# Editing a nanobody against a MoaD/ThiS family protein

## The starting design

The starting design is a nanobody (VHH) of 121 residues, modelled against a MoaD/ThiS family protein from Nitrososphaerota. All structures and outcomes here come from prediction, and none has been measured in an experiment.

Target sequence: MRSMHLSEGSDVKQKILVRILGPLKELSEVSALELETSGDESVLDALRKLPEKLRERILEADEVSPDILLLVDGVEVSCLGSPKKIPVREVKEISLVPVVHGG

Starting nanobody: QVQLVESGGGLVQAGGSLRLSCAASGFIENILATHWYRQAPGKEREWVAAINYYGSLTHYADSVKGRFTISRDNAKNTVYLQMNSLKPEDTAVYYCNVLILPEDYGAYRYWGQGTQVTVSS

The predicted pose of the binder on its target:
């Protein structure tokens, strides 16, 4: 986890860059988009704001689909914890890409 | 197809230093991230450090902060883990893991074979 201070109540709106990688670009017309977030939202809350077709591919109920790799600031999210527990105020970039089990 | 080779492990006294390398070869395009993991005997593998492709963002597990530094040399497709102030608790096999996105395919995960680090008291 990156070492960042948290600013209670002083964080207003912020933006997160979401990179849409690999075959996921076929569901969106862009390879990146910005989401407006508030500091009390989680990474999962931010993912719920994705356009419908992309969101439905990425999320199964309240969980990231097991075949989707989620990177938070370049770190695989499993190293940081559950997306629903990671505050967006500490995040500048999310990357989304299907994972292929290689040989 | 990508091959990863870790090197730089060995036996060192507590308080010493080692520098691990993770060299990638083969079809190496669009590296997303490189992570170091370690696994001690009888324990589950644990994450140690990560670096994004540009080297602009680094992250460390709490157990190694201030002692370990991850860096990369993109011209050599190599990621380094400088390990200082080593403790017996750092004894483990260290693995690198590379995430690669060739073209418009999904991400591929590759593991190296590991390099043994043994820290004696």
């Amino acid at each position: 986890m990156r070492s960042m201070h948290l600013s209670e109540g002083s964080d207003v709106k912020q933006k997160i860059l979401v990179r849409i990688l690999g075959p996921l670009k076929e569901l969106s017309e862009v390879s990146a988009l910005e989401l407006e977030t508030s500091g009390d939202e989680s990474v999962l809350d931010a993912l719920r704001k994705l356009p419908e077709k992309l969101r439905e591919r990425i999320l199964e109920a309240d969980e990231v689909s097991p075949d989707i790799l989620l990177l938070v600031d370049g770190v695989e999210v499993s190293c940081l914890g559950s997306p629903k527990k990671i505050p967006v105020r500490e995040v500048k970039e999310i990357s989304l890409v299907p994972v292929v089990h290689g040989g | 197809q990508v091959q990863l080779v870790e090197s730089g492990g060995g036996l060192v006294q507590a308080g010493g230093s080692l520098r691990l390398s993770c060299a990638a070869s083969g079809f190496i395009e669009n590296i997303l991230a490189t992570h170091w993991y370690r696994q001690a005997p009888g324990k589950e593998r644990e994450w140690v450090a990560a670096i994004n492709y540009y080297g602009s963002l680094t992250h460390y597990a709490d157990s190694v902060k201030g002692r370990f530094t991850i860096s990369r040399d993109n011209a050599k497709n190599t990621v380094y883990l400088q390990m200082n102030s080593l403790k017996p608790e750092d004894t483990a096999v260290y693995y690198c893991n590379v995430l690669i996105l060739p073209e418009d395919y999904g991400a591929y995960r590759y593991w190296g074979q590991g390099t043994q680090v043994t820290v004696s008291s």

Numbering is sequential along each chain. In CDR3, the binder's A107 rests on target V97 and makes backbone hydrogen bonds with P98 and V100. Binder L99, L101 and Y108 cover target L69, L21 and V100, respectively, while binder D104 and R109 form salt bridges with target K25 and E76.

From CDR1, L32 meets target L71 and H35 hydrogen bonds to the backbone of target E76. CDR2 lies along a target loop, with binder L57 on D73 and binder A50 and H59 on V75. Framework W47 sits against target C79.

Each step edits the nanobody and is compared with the parent sequence, the best design up to that point.

## Step 1: A50S + R109T

With A50S + R109T, the modelled interface deteriorates. The variant has no reliable pose, so only the old contacts can guide us. In CDR2, serine puts a hydroxyl where alanine met nonpolar target V75. In CDR3, threonine lacks the charge and reach that let arginine pair with target E76. Either could be responsible, and neither is kept.

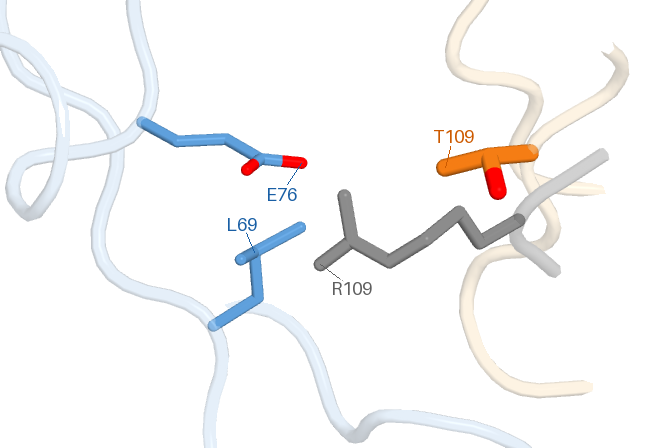
R109T near target L69 and E76, with the old side chain in gray, the new one in orange and target residues in blue. Each close-up shows one of several predicted models, with close polar atoms joined by dashes; some don't hold up in repeat predictions, and the text doesn't count them.

## Step 2: L101I + Y108L

L101I + Y108L is predicted to be neutral. In CDR3, I101 keeps the contact with target L21 and adds V97, while L108 lies against target V100 as the tyrosine did. These sites seem to accept more than one hydrophobic shape. The starting design remains the parent sequence.

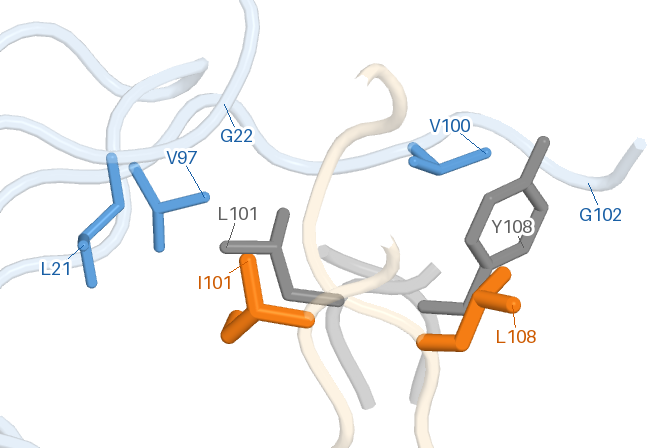
L101I + Y108L with target L21, G22, V97, V100 and G102.

## Step 3: Y105I

Y105I scores about level with the parent sequence. This CDR3 tyrosine only brushes target G22 and P23, and isoleucine is just as lightly engaged with P23 and V100. Little seems to depend on so peripheral a side chain, and the edit is set aside.

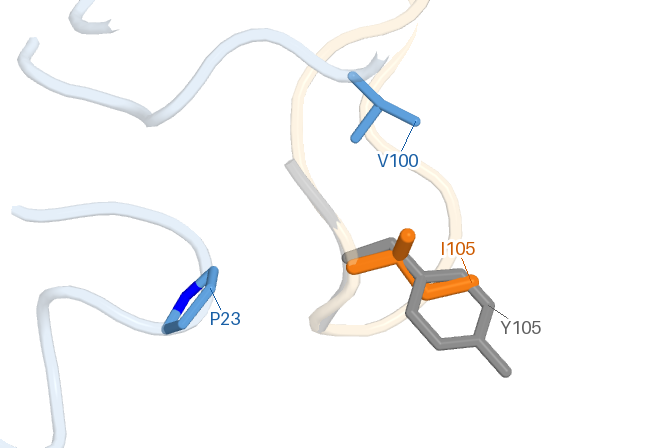
Y105I beside target P23 and V100.

## Step 4: N52S

The predicted effect of N52S is positive. In CDR2, asparagine grazes target G74, and serine grazes both D73 and G74. A shorter side chain may fit more easily beside this loop, though such faint contacts do not really explain the gain. N52S enters the parent sequence.

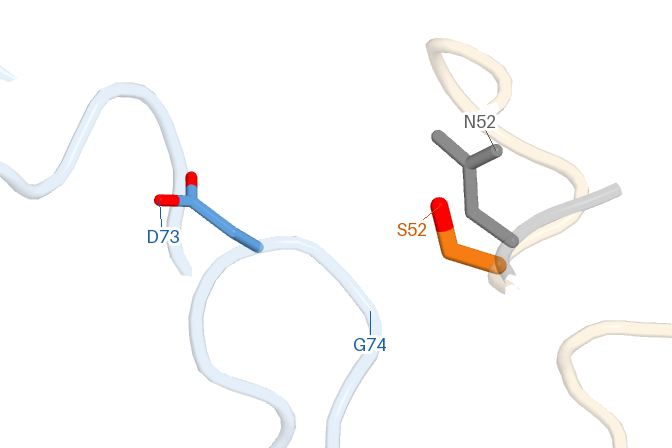
N52S next to target D73 and G74.

## Step 5: A50M + Y54Q

A50M + Y54Q scores below the parent sequence. In CDR2, methionine reaches past target V75 to C79, while glutamine gives up the tyrosine's contact with target R19. The pose shifts: binder H35 trades its hydrogen bond to the target E76 backbone for another with that residue, and framework Y37 leaves target C79. New contacts with target L80 and V97 do not compensate. Extra bulk at 50 or the missing ring at 54 could be the cause, and both edits are dropped.

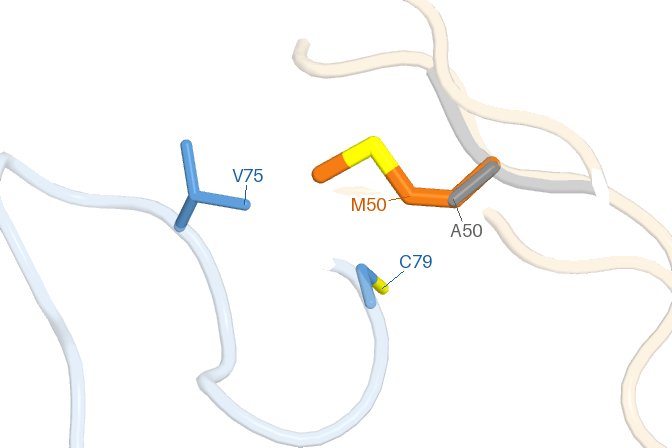
A50M with target V75 and C79, the old binder overlaid on the new pose.

## Step 6: L32E + S52D

L32E + S52D is predicted to be strongly deleterious. In CDR1, glutamate exchanges leucine's hydrophobic contact with target L71 for a salt bridge to R19 and a contact with G74, but it also approaches the like charge of target E93. Binder D52 brings a further carboxylate near target D73. Backbone hydrogen bonds from binder H35 to target E76 and binder A107 to target V100 disappear. Repulsion and lost packing plausibly outweigh the new ion pair, and the parent sequence stands.

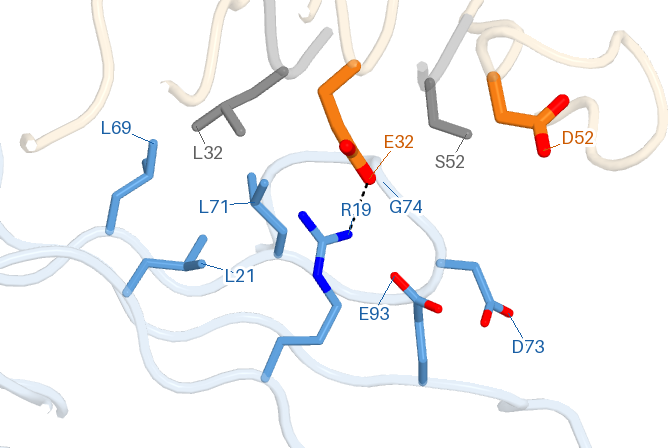
L32E + S52D among target R19, L21, L69, L71, D73, G74 and E93.

## Step 7: S52A + Y105E

After S52A + Y105E, the modelled interface is essentially unchanged. Binder A52 skims target D73 and G74 as serine did, which suggests that small size matters more here than the hydroxyl. Binder E105 stays at the edge, by target G22 and P23. Neither edit is carried forward.

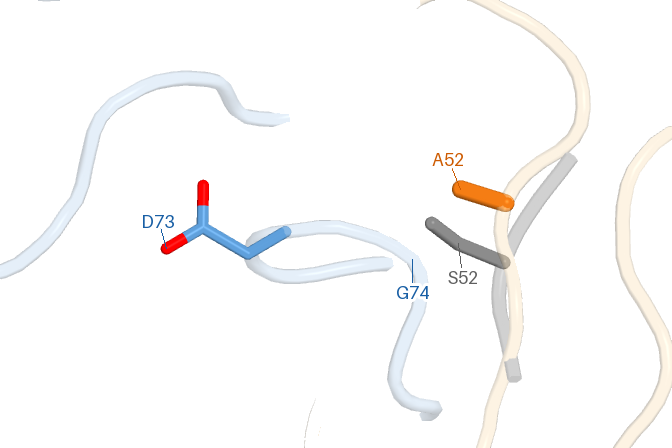
S52A beside target D73 and G74.

## Step 8: S52D + R109Y

S52D + R109Y scores far below the parent sequence and is discarded. No dependable pose emerges. Judging from the old contacts, aspartate would place a negative charge near target D73, and tyrosine cannot reproduce the salt bridge to target E76. Both changes look electrostatically unfavorable, but their shares cannot be separated.

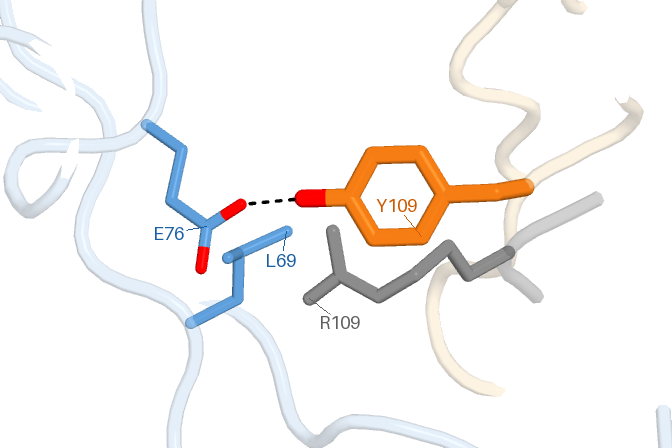
R109Y with target L69 and E76.

## Step 9: L32S + A33V

With L32S + A33V, the modelled interface deteriorates sharply, and the binder's placement is uncertain. Serine removes the CDR1 leucine that covered target L71. Valine adds a branched side chain where alanine just reached target G74. Lost hydrophobic cover, crowding of the loop or both may be at work. The parent sequence still carries only N52S.

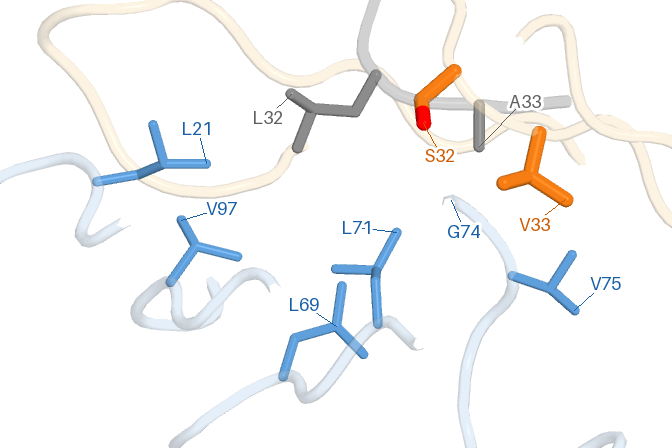
L32S + A33V with target L21, L69, L71, G74, V75 and V97.

## Step 10: G55L + Y105I

G55L + Y105I is predicted to be beneficial. The CDR2 glycine has no lasting contact, whereas leucine lies against target E93, perhaps along the nonpolar part of its side chain. Binder I105 remains marginal near target P23 and V100, and the salt bridge from binder D104 to target K25, present at the start, is regained. Because Y105I alone is neutral in step 3, G55L is the likelier contributor, although it is not tested alone. Both join the parent sequence.

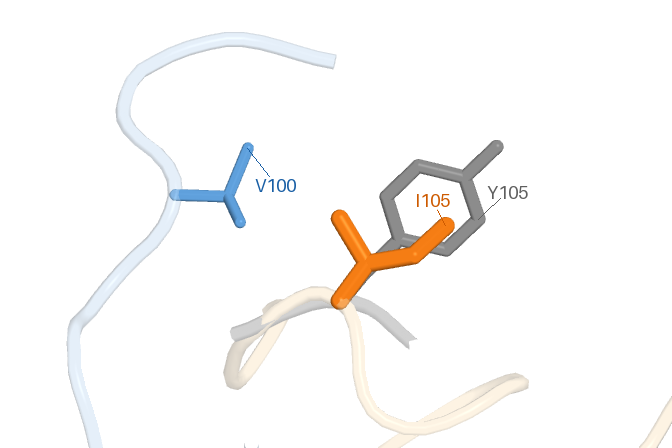
Y105I near target V100.

## Step 11: L32W + A107V

The predicted effect of L32W + A107V is strongly negative. Tryptophan spreads from target L71 to L21 and G74, hydrogen bonding to the G74 backbone. Valine keeps the alanine's backbone bonds and its contact with target V97, and adds L69 and V99. However, binder H35 loses both its packing and its hydrogen bond at target E76, and binder Y37 leaves target C79. The added bulk may win local contacts by unseating other parts of the binder. Neither edit is retained.

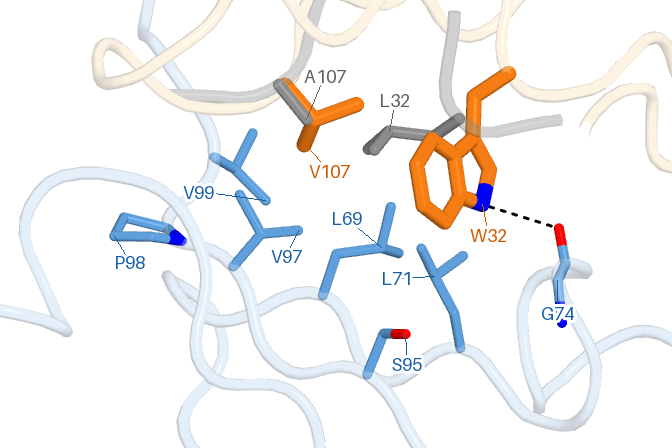
L32W + A107V with target L69, L71, G74, S95, V97, P98 and V99.

## Step 12: P102F + D104E

With P102F + D104E, the modelled interface improves. Neither proline nor phenylalanine at binder position 102 holds a steady contact. Binder E104 only brushes target P23, and the salt bridge to target K25 passes from position 104 to binder E103. Binder L32 also takes over target L21 from L101. Removing proline's backbone constraint may let CDR3 settle differently, but the two edits cannot be disentangled. Both enter the parent sequence.

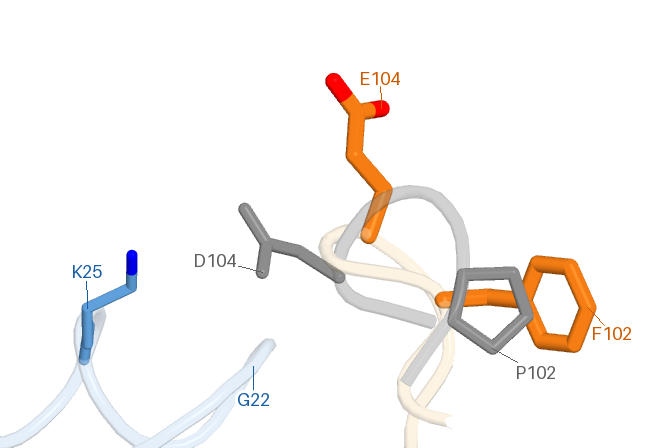
P102F + D104E with target G22 and K25.

## Step 13: E104V + R109Y

E104V + R109Y is predicted to be deleterious. Valine, like glutamate, hardly meets target P23. Tyrosine leans on target L69 and V99 and hydrogen bonds to E76, but the salt bridge is gone. Binder H35 and L99 also stop packing against target E76, and binder Y37 leaves target C79. This suggests that a neutral hydrogen bond is a poor substitute for the charge pair, though E104V may contribute. The parent sequence is unchanged.

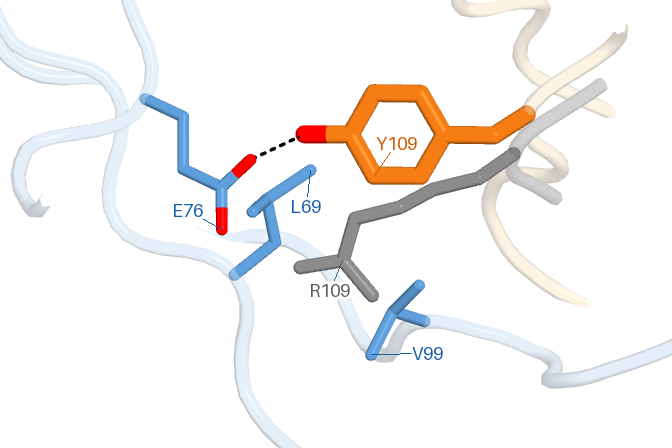
R109Y among target L69, E76 and V99.

## Step 14: A107G

A107G scores below the parent sequence and is not kept. Glycine preserves the backbone hydrogen bonds with target P98 and V100 but loses the contact with V97. This single edit shows that the alanine methyl group matters in the model, probably by covering V97 and perhaps by making CDR3 less flexible.

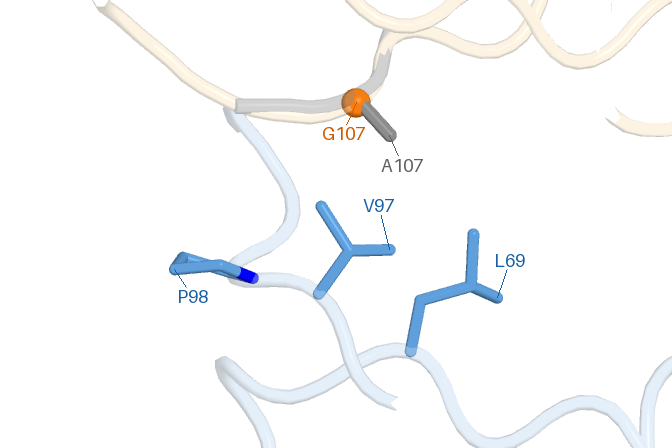
A107G with target L69, V97 and P98.

## Step 15: S52V + A107G

For S52V + A107G, the predicted effect is negative. Valine rests on target G74, as serine does in the current parent sequence, and glycine again leaves target V97. Binder Y54 and L55 gain contacts with target E93 and D73, respectively, but binder L32 loses target L21 and L71, and binder H35 loses its bond to the E76 backbone. A107G is already deleterious alone, so valine's own effect is unclear. Both are dropped.

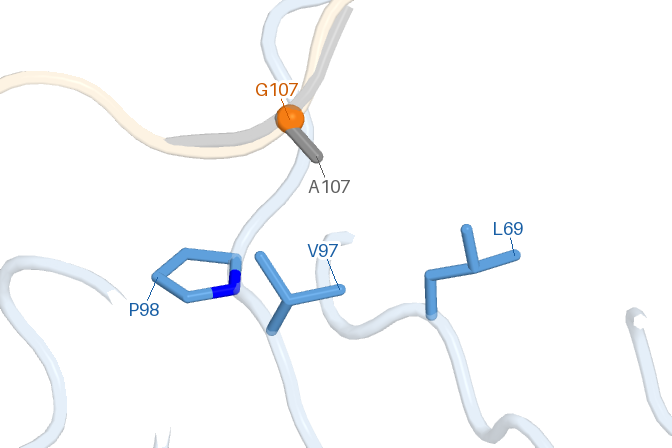
A107G beside target L69, V97 and P98.

## Step 16: A50K + Y54S

A50K + Y54S falls far below the parent sequence, with no trustworthy pose. Lysine would force a long, charged side chain into the space where alanine meets target V75, and serine removes the ring that lay against target R19. Either could disrupt how CDR2 sits, and neither is adopted.

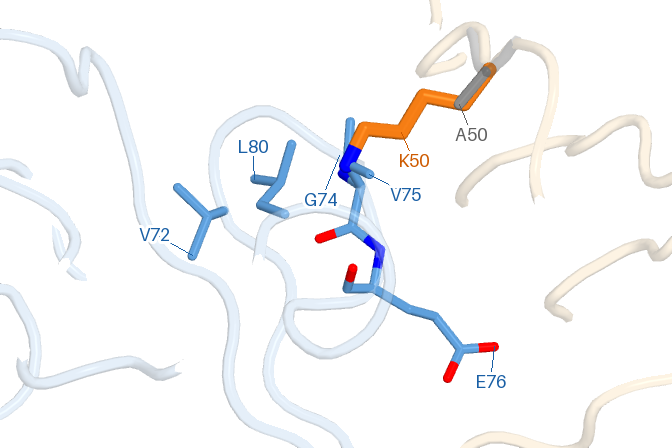
A50K with target V72, G74, V75, E76 and L80, the variant overlaid on the earlier design's pose.

## The best design

The best design, from step 12, carries N52S + G55L + P102F + D104E + Y105I. It scores far above the start, and its interface is predicted with confidence.

Final nanobody: QVQLVESGGGLVQAGGSLRLSCAASGFIENILATHWYRQAPGKEREWVAAISYYLSLTHYADSVKGRFTISRDNAKNTVYLQMNSLKPEDTAVYYCNVLILFEEIGAYRYWGQGTQVTVSS

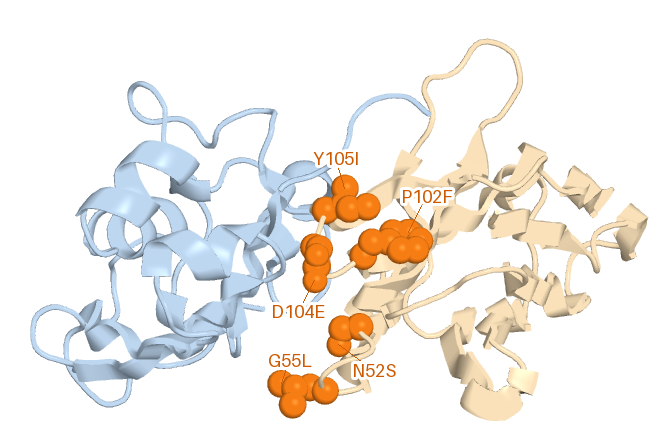
The final complex, with the target in pale blue, the binder in pale orange and side chains that differ from the start as orange spheres.

## What this target wants from a binder

The predictions favor moderate-sized hydrophobic side chains over the target's strands. Binder L32 and L99 cover target L21, L69 and L71, while binder A107 meets V97 and bonds through its backbone to P98 and V100. Binder position 108 appears to accept tyrosine or leucine against target V100.

Along the target's D73 to E76 loop, the favored arrangement has alanine at binder position 50, a small uncharged residue at 52, L57 and H59 alongside, and H35 bonded to the E76 backbone. Framework Y37 and W47 cover target C79, and binder Y54 and L55 reach target R19 and E93. The preferred charges are arginine at binder position 109, facing target E76, and a CDR3 carboxylate facing target K25. Binder position 105 seems permissive.

The predictions argue against glycine at 107. With less certainty, since the evidence comes from paired edits, they also disfavor acidic residues near target D73 or E93, extra bulk at binder positions 32, 50 and 107, polar replacements at 32 and 50, and the loss of Y54 or R109. Added contacts do not ensure a better modelled interface, especially when they come at the expense of those with target E76 and C79.